The surface that the binder covered on Immunity protein 26, from a polymorphic toxin system of Bacteroidota, was a patchwork of loops, strands and helices, with nonpolar side chains set among charged ones. Every structure here was predicted, and every statement about binding was inferred from those structures rather than measured.

Target: MKKKQKEIPGGIVKIQFDTLFHTYGRILNYGDVALYDKKADKDINDLEEIIRSPIIYKMIVNIGAIERGRWPIIGIIPLEKELQNSKYYLEEIGHPDLCKIKTNGNTIYNRPKEEAAGLEVGAIWDALHVEEFLRDHYAGRENISLKQIDVFGNYKFNTKSY

Starting minibinder: GEFSFDPDSPSDRFILDKRDAEKIMELLKDSTDPEERALYDYLSRHMPGFEVEISERDVVRLLRRVARRRQ

Here is the predicted structure of the unmutated complex.
Amino acid sequence: MKKKQKEIPGGIVKIQFDTLFHTYGRILNYGDVALYDKKADKDINDLEEIIRSPIIYKMIVNIGAIERGRWPIIGIIPLEKELQNSKYYLEEIGHPDLCKIKTNGNTIYNRPKEEAAGLEVGAIWDALHVEEFLRDHYAGRENISLKQIDVFGNYKFNTKSY
Amino acid sequence: GEFSFDPDSPSDRFILDKRDAEKIMELLKDSTDPEERALYDYLSRHMPGFEVEISERDVVRLLRRVARRRQ
């Protein structure tokens, strides 16, 4: 294992999702990472080019992905205001009309399902499954893992056929 | 730490060890009780690629249902 990396908000991580291609993510404030829509086969040294890319999804990720160096930090840019707050939903088990809302690391229970509109799912991803999601995204495939946990269907996969 | 959530927030949730999650799923696999089925389905969706987050409230509900069935 390479030297330990500290999870620093604003950090830009390189995410190799297959043998040929990589993309980039942005370390956020609450254990989460934004994933950029930027497919690359060569290193991008212009950090501003990276952060101008659209964001595919935001995920809470197991801390080991960054601390153990699987996703090396290539630079740091302070977070823009739009990325400083985090909001996610989780299902309430057995209550399909309710949800949990995770706001900046705080969970509020038994909220109306409608409050989850447009929110990402607040599950905690393993790094390998984030990389599988990225492979699917850049191939135009639905990701089975996200489809299963996004029980309200908020995320619309970019596929060729609807 | 597994989480980087706000450490000052009260928490009633657990990260369930995947081995324990498998044991719970085995216990529940044949259940027809709706809440036990919902818990089984939740674990099944999350186990492969996610840390399994479960609330203390979910644990209490499970324990109460197990106790009722033993009567």

Initially, the binder's second helix lay against target E91, I93 and I149, and the following loop placed F50 among target A123, I124, W125, S145 and I149. Each step was compared with the incumbent, the best design so far. In the contacts below, the substituted residues belong to the binder and their partners to the target.

## Step 1: D12N

D12N neutralized a loop aspartate that grazed target Y109. Predicted binding was weaker, and the variant could not be placed reliably. So faint an original contact does not explain the loss.

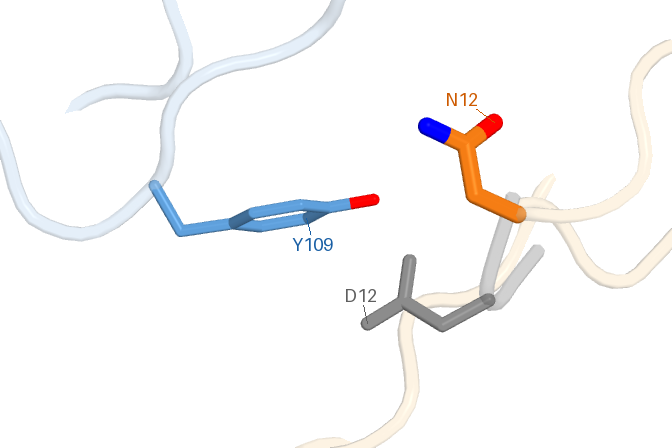
D12N beside target Y109, overlaid on the earlier pose, with the old side chain gray, the new one orange and target residues blue. Here and below, any dashes link polar atoms that lie close in one sampled model; only those that persist from model to model count as bonds in the text.

## Step 2: D58E

D58E lengthened a third-helix acid that brushed target I93. Predicted binding grew stronger, and the substitution was kept. E58 found no lasting partner, but the pose shifted: binder S55 hydrogen-bonded to target Y109, and binder E56 to the I93 backbone, though near the like charge of E92. Binder K18 lost its salt bridge to D126, and L39 its packing against I93. The benefit was probably indirect.

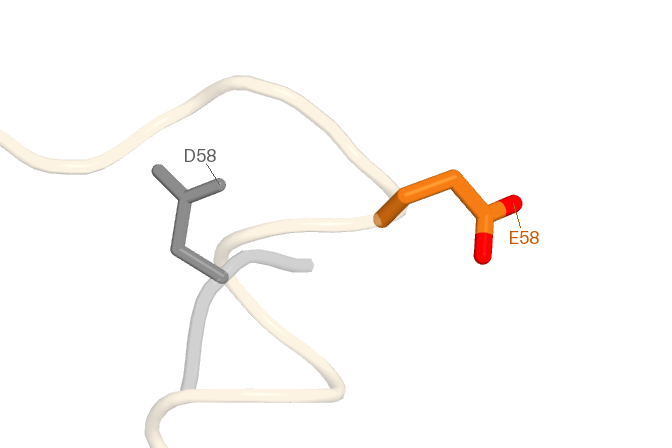
D58E, with the old binder overlaid on the new pose and no target residue near enough to draw.

## Step 3: Y42H

Y42H replaced a second-helix tyrosine resting against target E91 and I93. The result was much weaker predicted binding, with no dependable pose. In this setting, the smaller, more polar ring may have covered I93 too poorly.

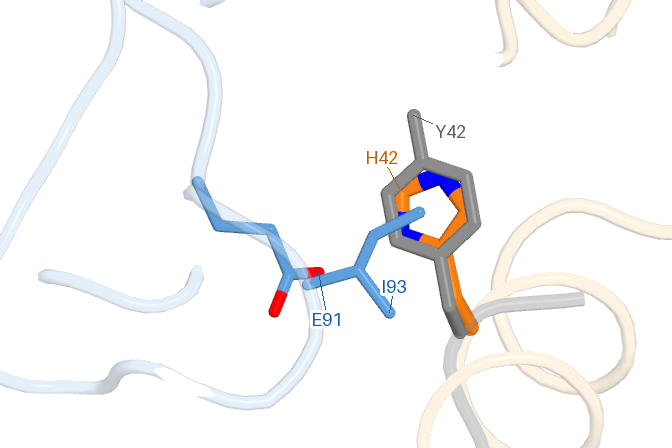
Y42H with target E91 and I93.

## Step 4: L39M, F50I, E53M, E56N

Binder L39 skimmed target I93, F50 filled its nonpolar pocket, and E53 paired with K102. E56 formed a salt bridge with K100 and contacted I93. Together the substitutions weakened predicted binding and left the pose uncertain. Losing the aromatic ring or the salt bridges could each have contributed.

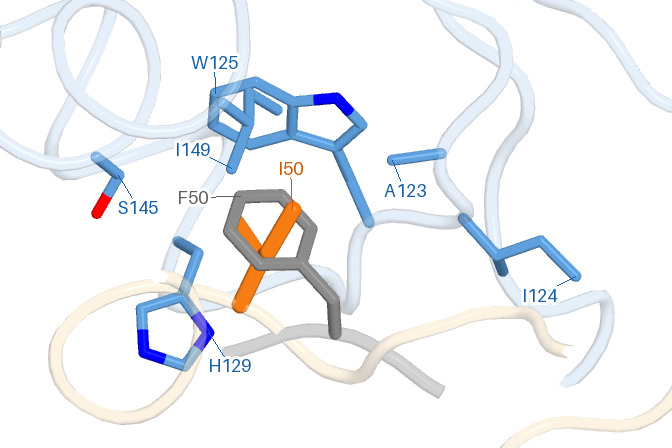
F50I among target A123, I124, W125, H129, S145 and I149.

## Step 5: E35L, Y42H, E51I, E56S

Binder E35, in the second helix, had no stable contact, while Y42 lay against target E91 and I93. In the loops, E51 hydrogen-bonded to N62 and the I124 backbone, and E56 engaged K100 and I93 close to E92. Predicted binding became much stronger, and all four were carried forward.

L35 now packed against I93, as did binder A38 and L39. H42 hydrogen-bonded to E91, I51 leaned on N62 and I124 while keeping the backbone bond, and S56 hydrogen-bonded to E92. Better burial of I93 and relief of charge repulsion are plausible causes, but no single substitution can be credited. Y42H, harmful alone, was accommodated in this company.

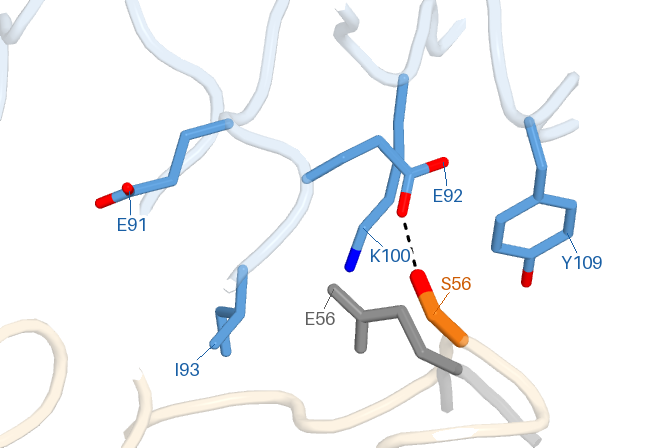
E56S with target E91, E92, I93, K100 and Y109.

## Step 6: M47P

M47P altered a residue at the end of the second helix with no persistent target contact. Binding was predicted to be weaker. Proline reached target H129 and S145, and binder P48 and F50 gained contacts, while G49 lost its backbone bond to D126. Proline's rigidity may have offset the added contact.

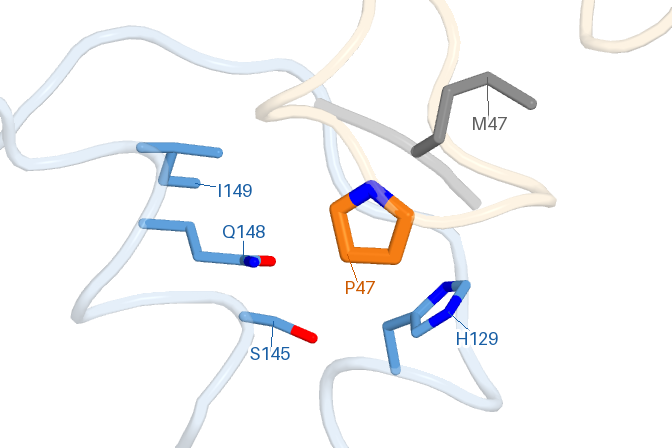
M47P near target H129, S145, Q148 and I149.

## Step 7: S55E

Loop residue S55, hydrogen-bonded to target K100 and resting on Y109, became glutamate. Much weaker predicted binding followed. E55 hydrogen-bonded to Y109 instead, and the bond from binder S56 to E92 disappeared. The longer side chain probably disturbed the loop's fit.

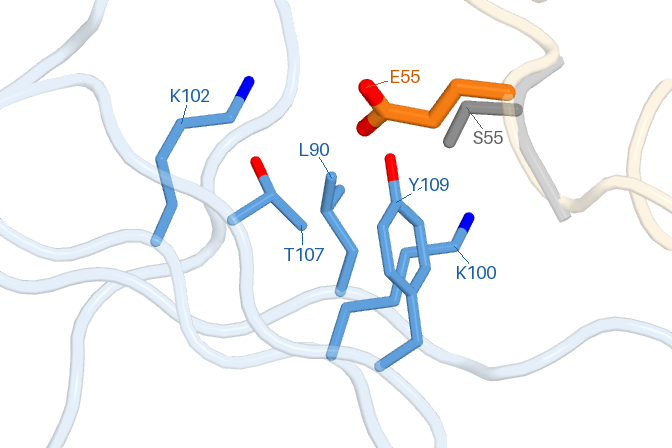
S55E with target K100, K102, T107 and Y109.

## Step 8: F50V

F50V shortened the side chain lodged among target A123, W125, S145 and I149. Predicted binding was far weaker. Valine made only glancing contact with H129, apparently too short to fill the pocket.

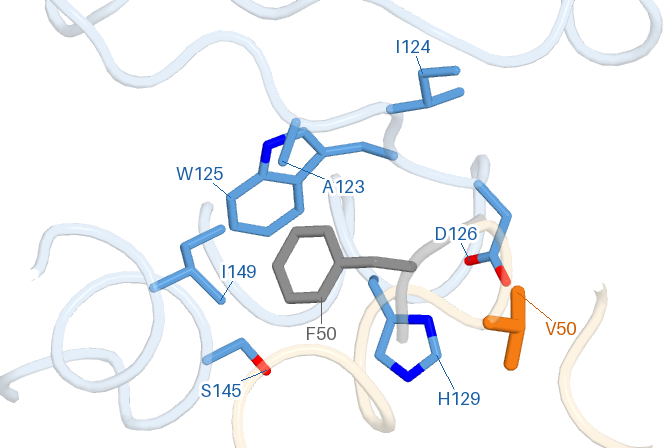
F50V among target A123, W125, H129, S145 and I149.

## Step 9: S55F

S55F put an aromatic ring in place of the serine touching target K100 and Y109. This greatly weakened predicted binding. F55 made just a backbone hydrogen bond to Y109, and binder S56 again lost E92. As with glutamate, the result suggests a site suited to a small polar residue.

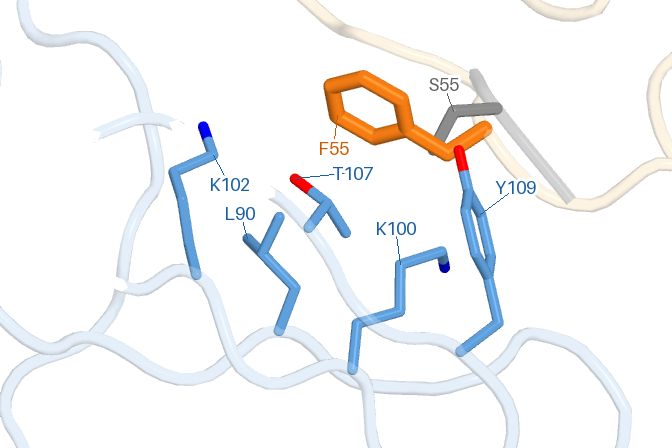
S55F with target K100, K102, T107 and Y109.

## Step 10: A38L

A38L enlarged a second-helix alanine nestled against target I93. The variant had much weaker predicted binding. Leucine only skimmed I93 and G94, and binder L35 and L39 both lost I93, as though the added bulk propped the helix away.

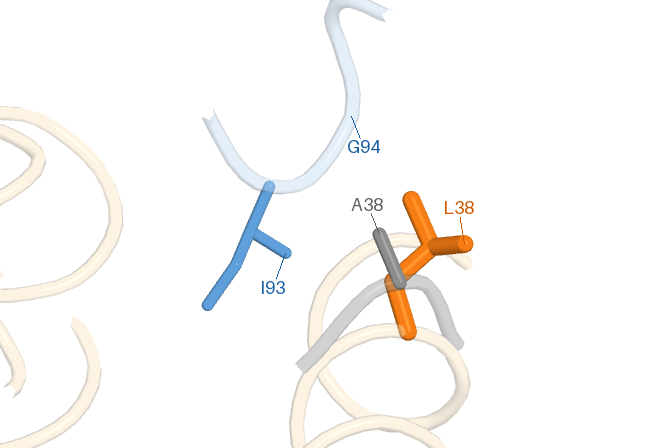
A38L beside target I93 and G94.

## Step 11: A38Y, L39Y, H42M, P48L

Binder A38, L39 and H42 all contacted target I93, with H42 also bonded to E91, and P48 grazed H129. Predicted binding was far weaker after these substitutions, and no trustworthy pose emerged. Crowding around I93 is a likely contributor, though it was not isolated.

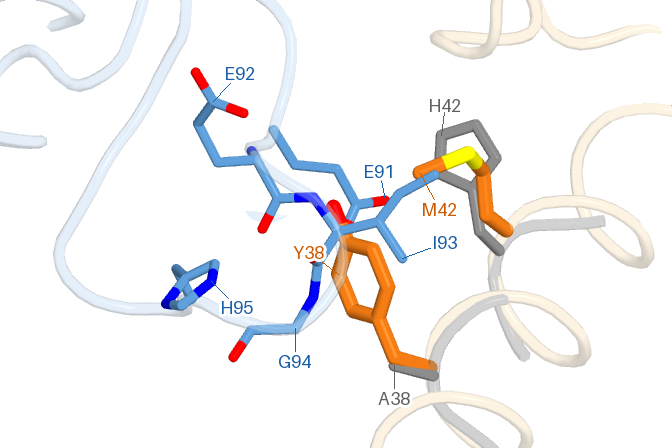
A38Y and H42M overlaid on the earlier pose, near target E91, I93 and G94.

## Step 12: H46Y

H46Y exchanged a second-helix histidine lying against target I149. Predicted binding strengthened, making this the incumbent. Tyrosine touched both A123 and I149, its larger ring probably covering more nonpolar surface. Binder R45 gained a hydrogen bond to the Q148 backbone and P48 one to H129, while the R45–V151 and G49–D126 contacts lapsed.

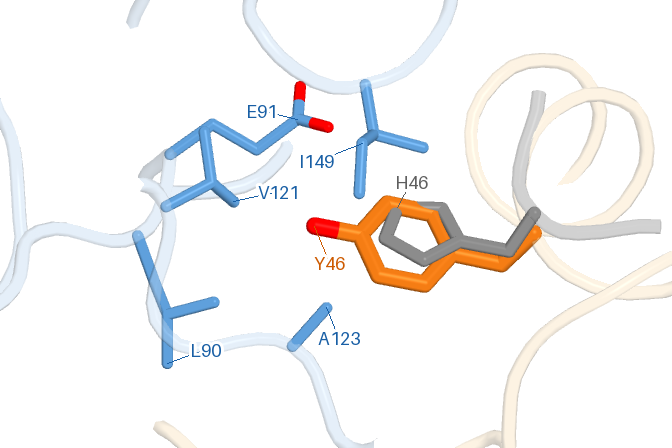
H46Y with target V121, A123 and I149.

## Step 13: R13E

R13E reversed the charge of a loop residue in light contact with target Y109. Weaker binding was predicted. E13 had no consistent partner, and the contacts offer little explanation.

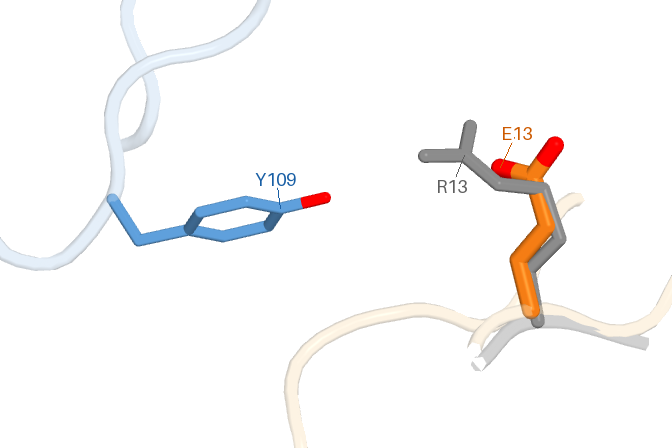
R13E near target Y109.

## Step 14: L39M, Y46V, F50E, V59F

Binder L39 and V59 flanked target I93, Y46 covered A123 and I149, and F50 occupied the adjoining pocket. The combination made predicted binding much weaker and the pose unreliable. Burying a charge at position 50 would be costly, but the other substitutions may share responsibility.

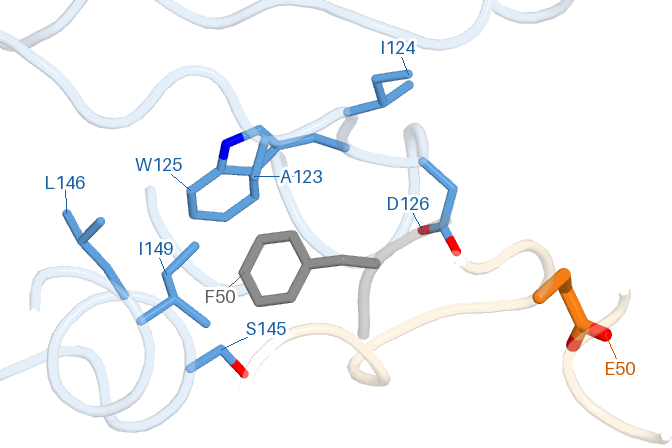
F50E overlaid on the earlier pose, among target A123, W125, S145 and I149.

## Step 15: R70G

R70G removed a side chain near the binder's C terminus that had no regular target contact. Predicted binding was essentially unchanged, and the incumbent stayed. Glycine also made no contact, consistent with a position outside the interface.

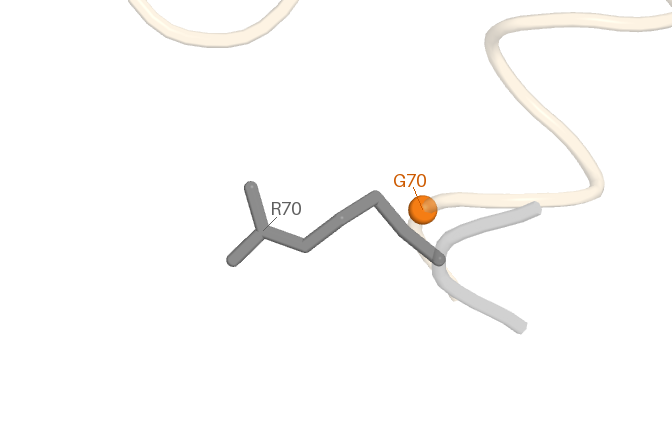
R70G, with no target residue within drawing range.

## Step 16: R45L, F50L, E53D, E58L

Binder R45 formed a salt bridge with target E91 and bonded to Q148, and F50 sat in its pocket. E53 brushed K102, while E58 by now hydrogen-bonded to H95. Predicted binding came out far weaker, with no convincing placement. The leucines could supply neither the polar bonds nor the aromatic ring, and these losses may have compounded.

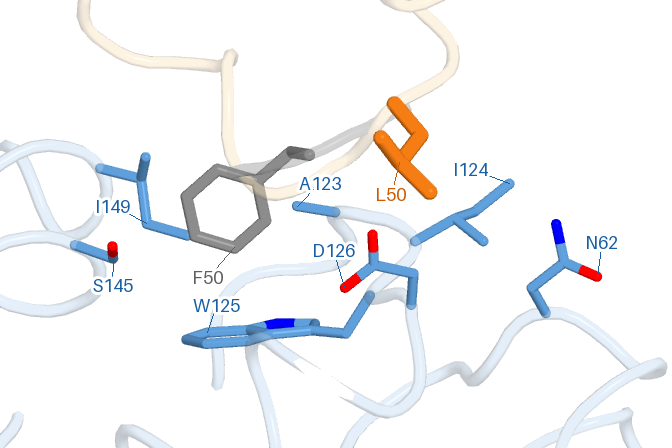
F50L among target A123, W125, S145 and I149.

## Step 17: A38L

A38L was tried on the incumbent carrying Y46, where alanine still met target I93. Once more, predicted binding was much weaker. Leucine grazed I93 and G94 while binder L35 and L39 lost their hold, reinforcing the inference that space here was tight.

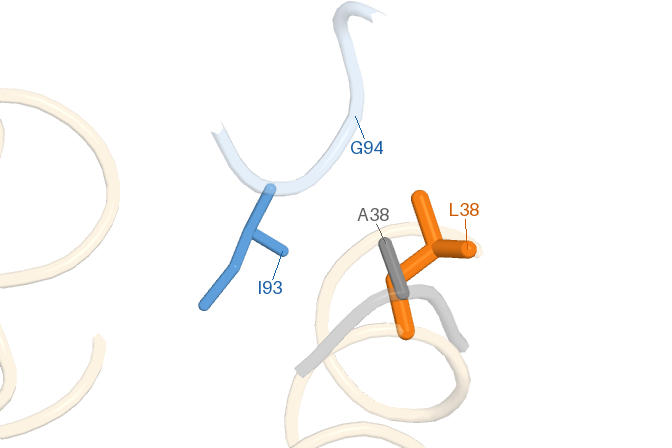
A38L next to target I93 and G94.

## Step 18: L35E, H42M, S56E, E58D

Binder L35 and H42 lay against target I93, and H42, S56 and E58 hydrogen-bonded to E91, E92 and H95, respectively. The substitutions left predicted binding far weaker. M42 retained I93, but E35 scarcely reached it, and E56 and D58 had no stable partners. The loss of those hydrogen bonds probably mattered, although individual effects cannot be separated.

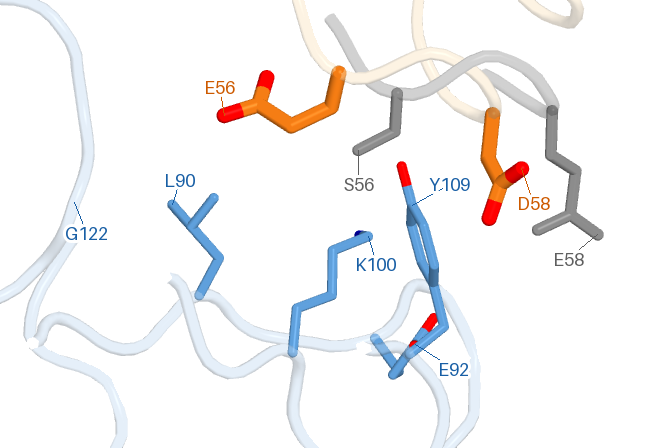
S56E and E58D near target E92, K100 and Y109, with the old binder overlaid on the new pose.

## Step 19: A38P

A38P substituted proline for the helical alanine facing target I93. Predicted binding weakened sharply. Proline rested against G94 instead, and binder L35 lost I93. Lacking a backbone amide hydrogen, proline may have distorted the helix.

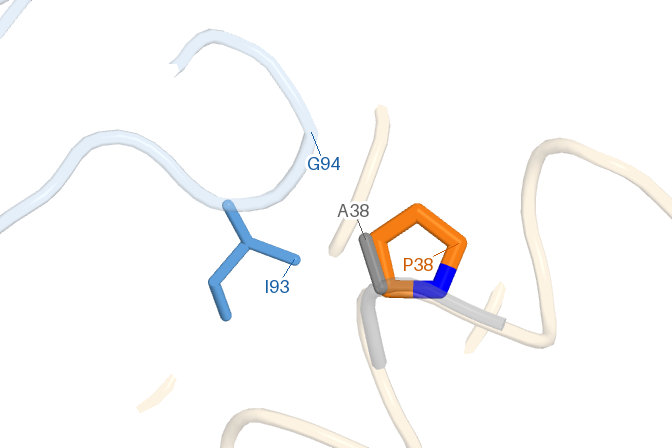
A38P with target I93 and G94.

## What the target wants

The best design came from step 12 and carried E35L, Y42H, H46Y, E51I, E56S and D58E. Its interface was confidently modelled, and its predicted binding was much stronger than that of the starting design.

Final minibinder: GEFSFDPDSPSDRFILDKRDAEKIMELLKDSTDPLERALYDHLSRYMPGFIVEISSREVVRLLRRVARRRQ

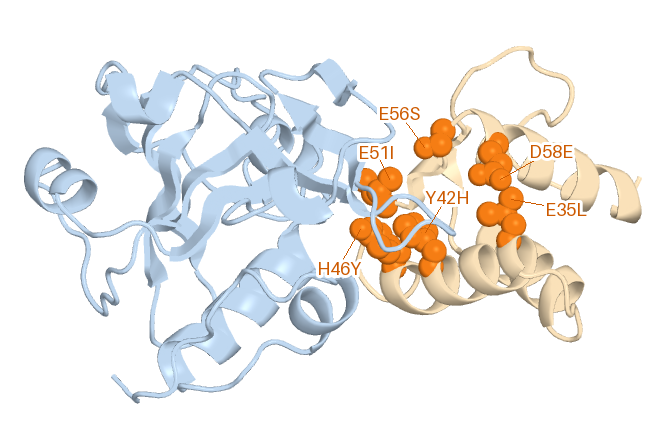
The final complex, with the target pale blue, the binder pale orange and side chains differing from the start as orange spheres.

The predictions favored a binder covering two nonpolar sites. Around target I93, they favored binder L35, L39 and V59 with a small alanine at 38. At the patch formed by target A123, W125, S145 and I149, they favored aromatic rings at binder positions 46 and 50, with I51 alongside maintaining a backbone bond to I124.

Polar contacts bordered these sites: binder H42 and R45 with target E91, S55 with K100, S56 with E92, and E58 with H95. Of these, the small serine at 55 had the clearest individual support, whereas H42 was favored only in combination. The predictions argued against leucine or proline at 38, proline at 47, shrinking F50, enlarging S55, and the charge changes D12N and R13E.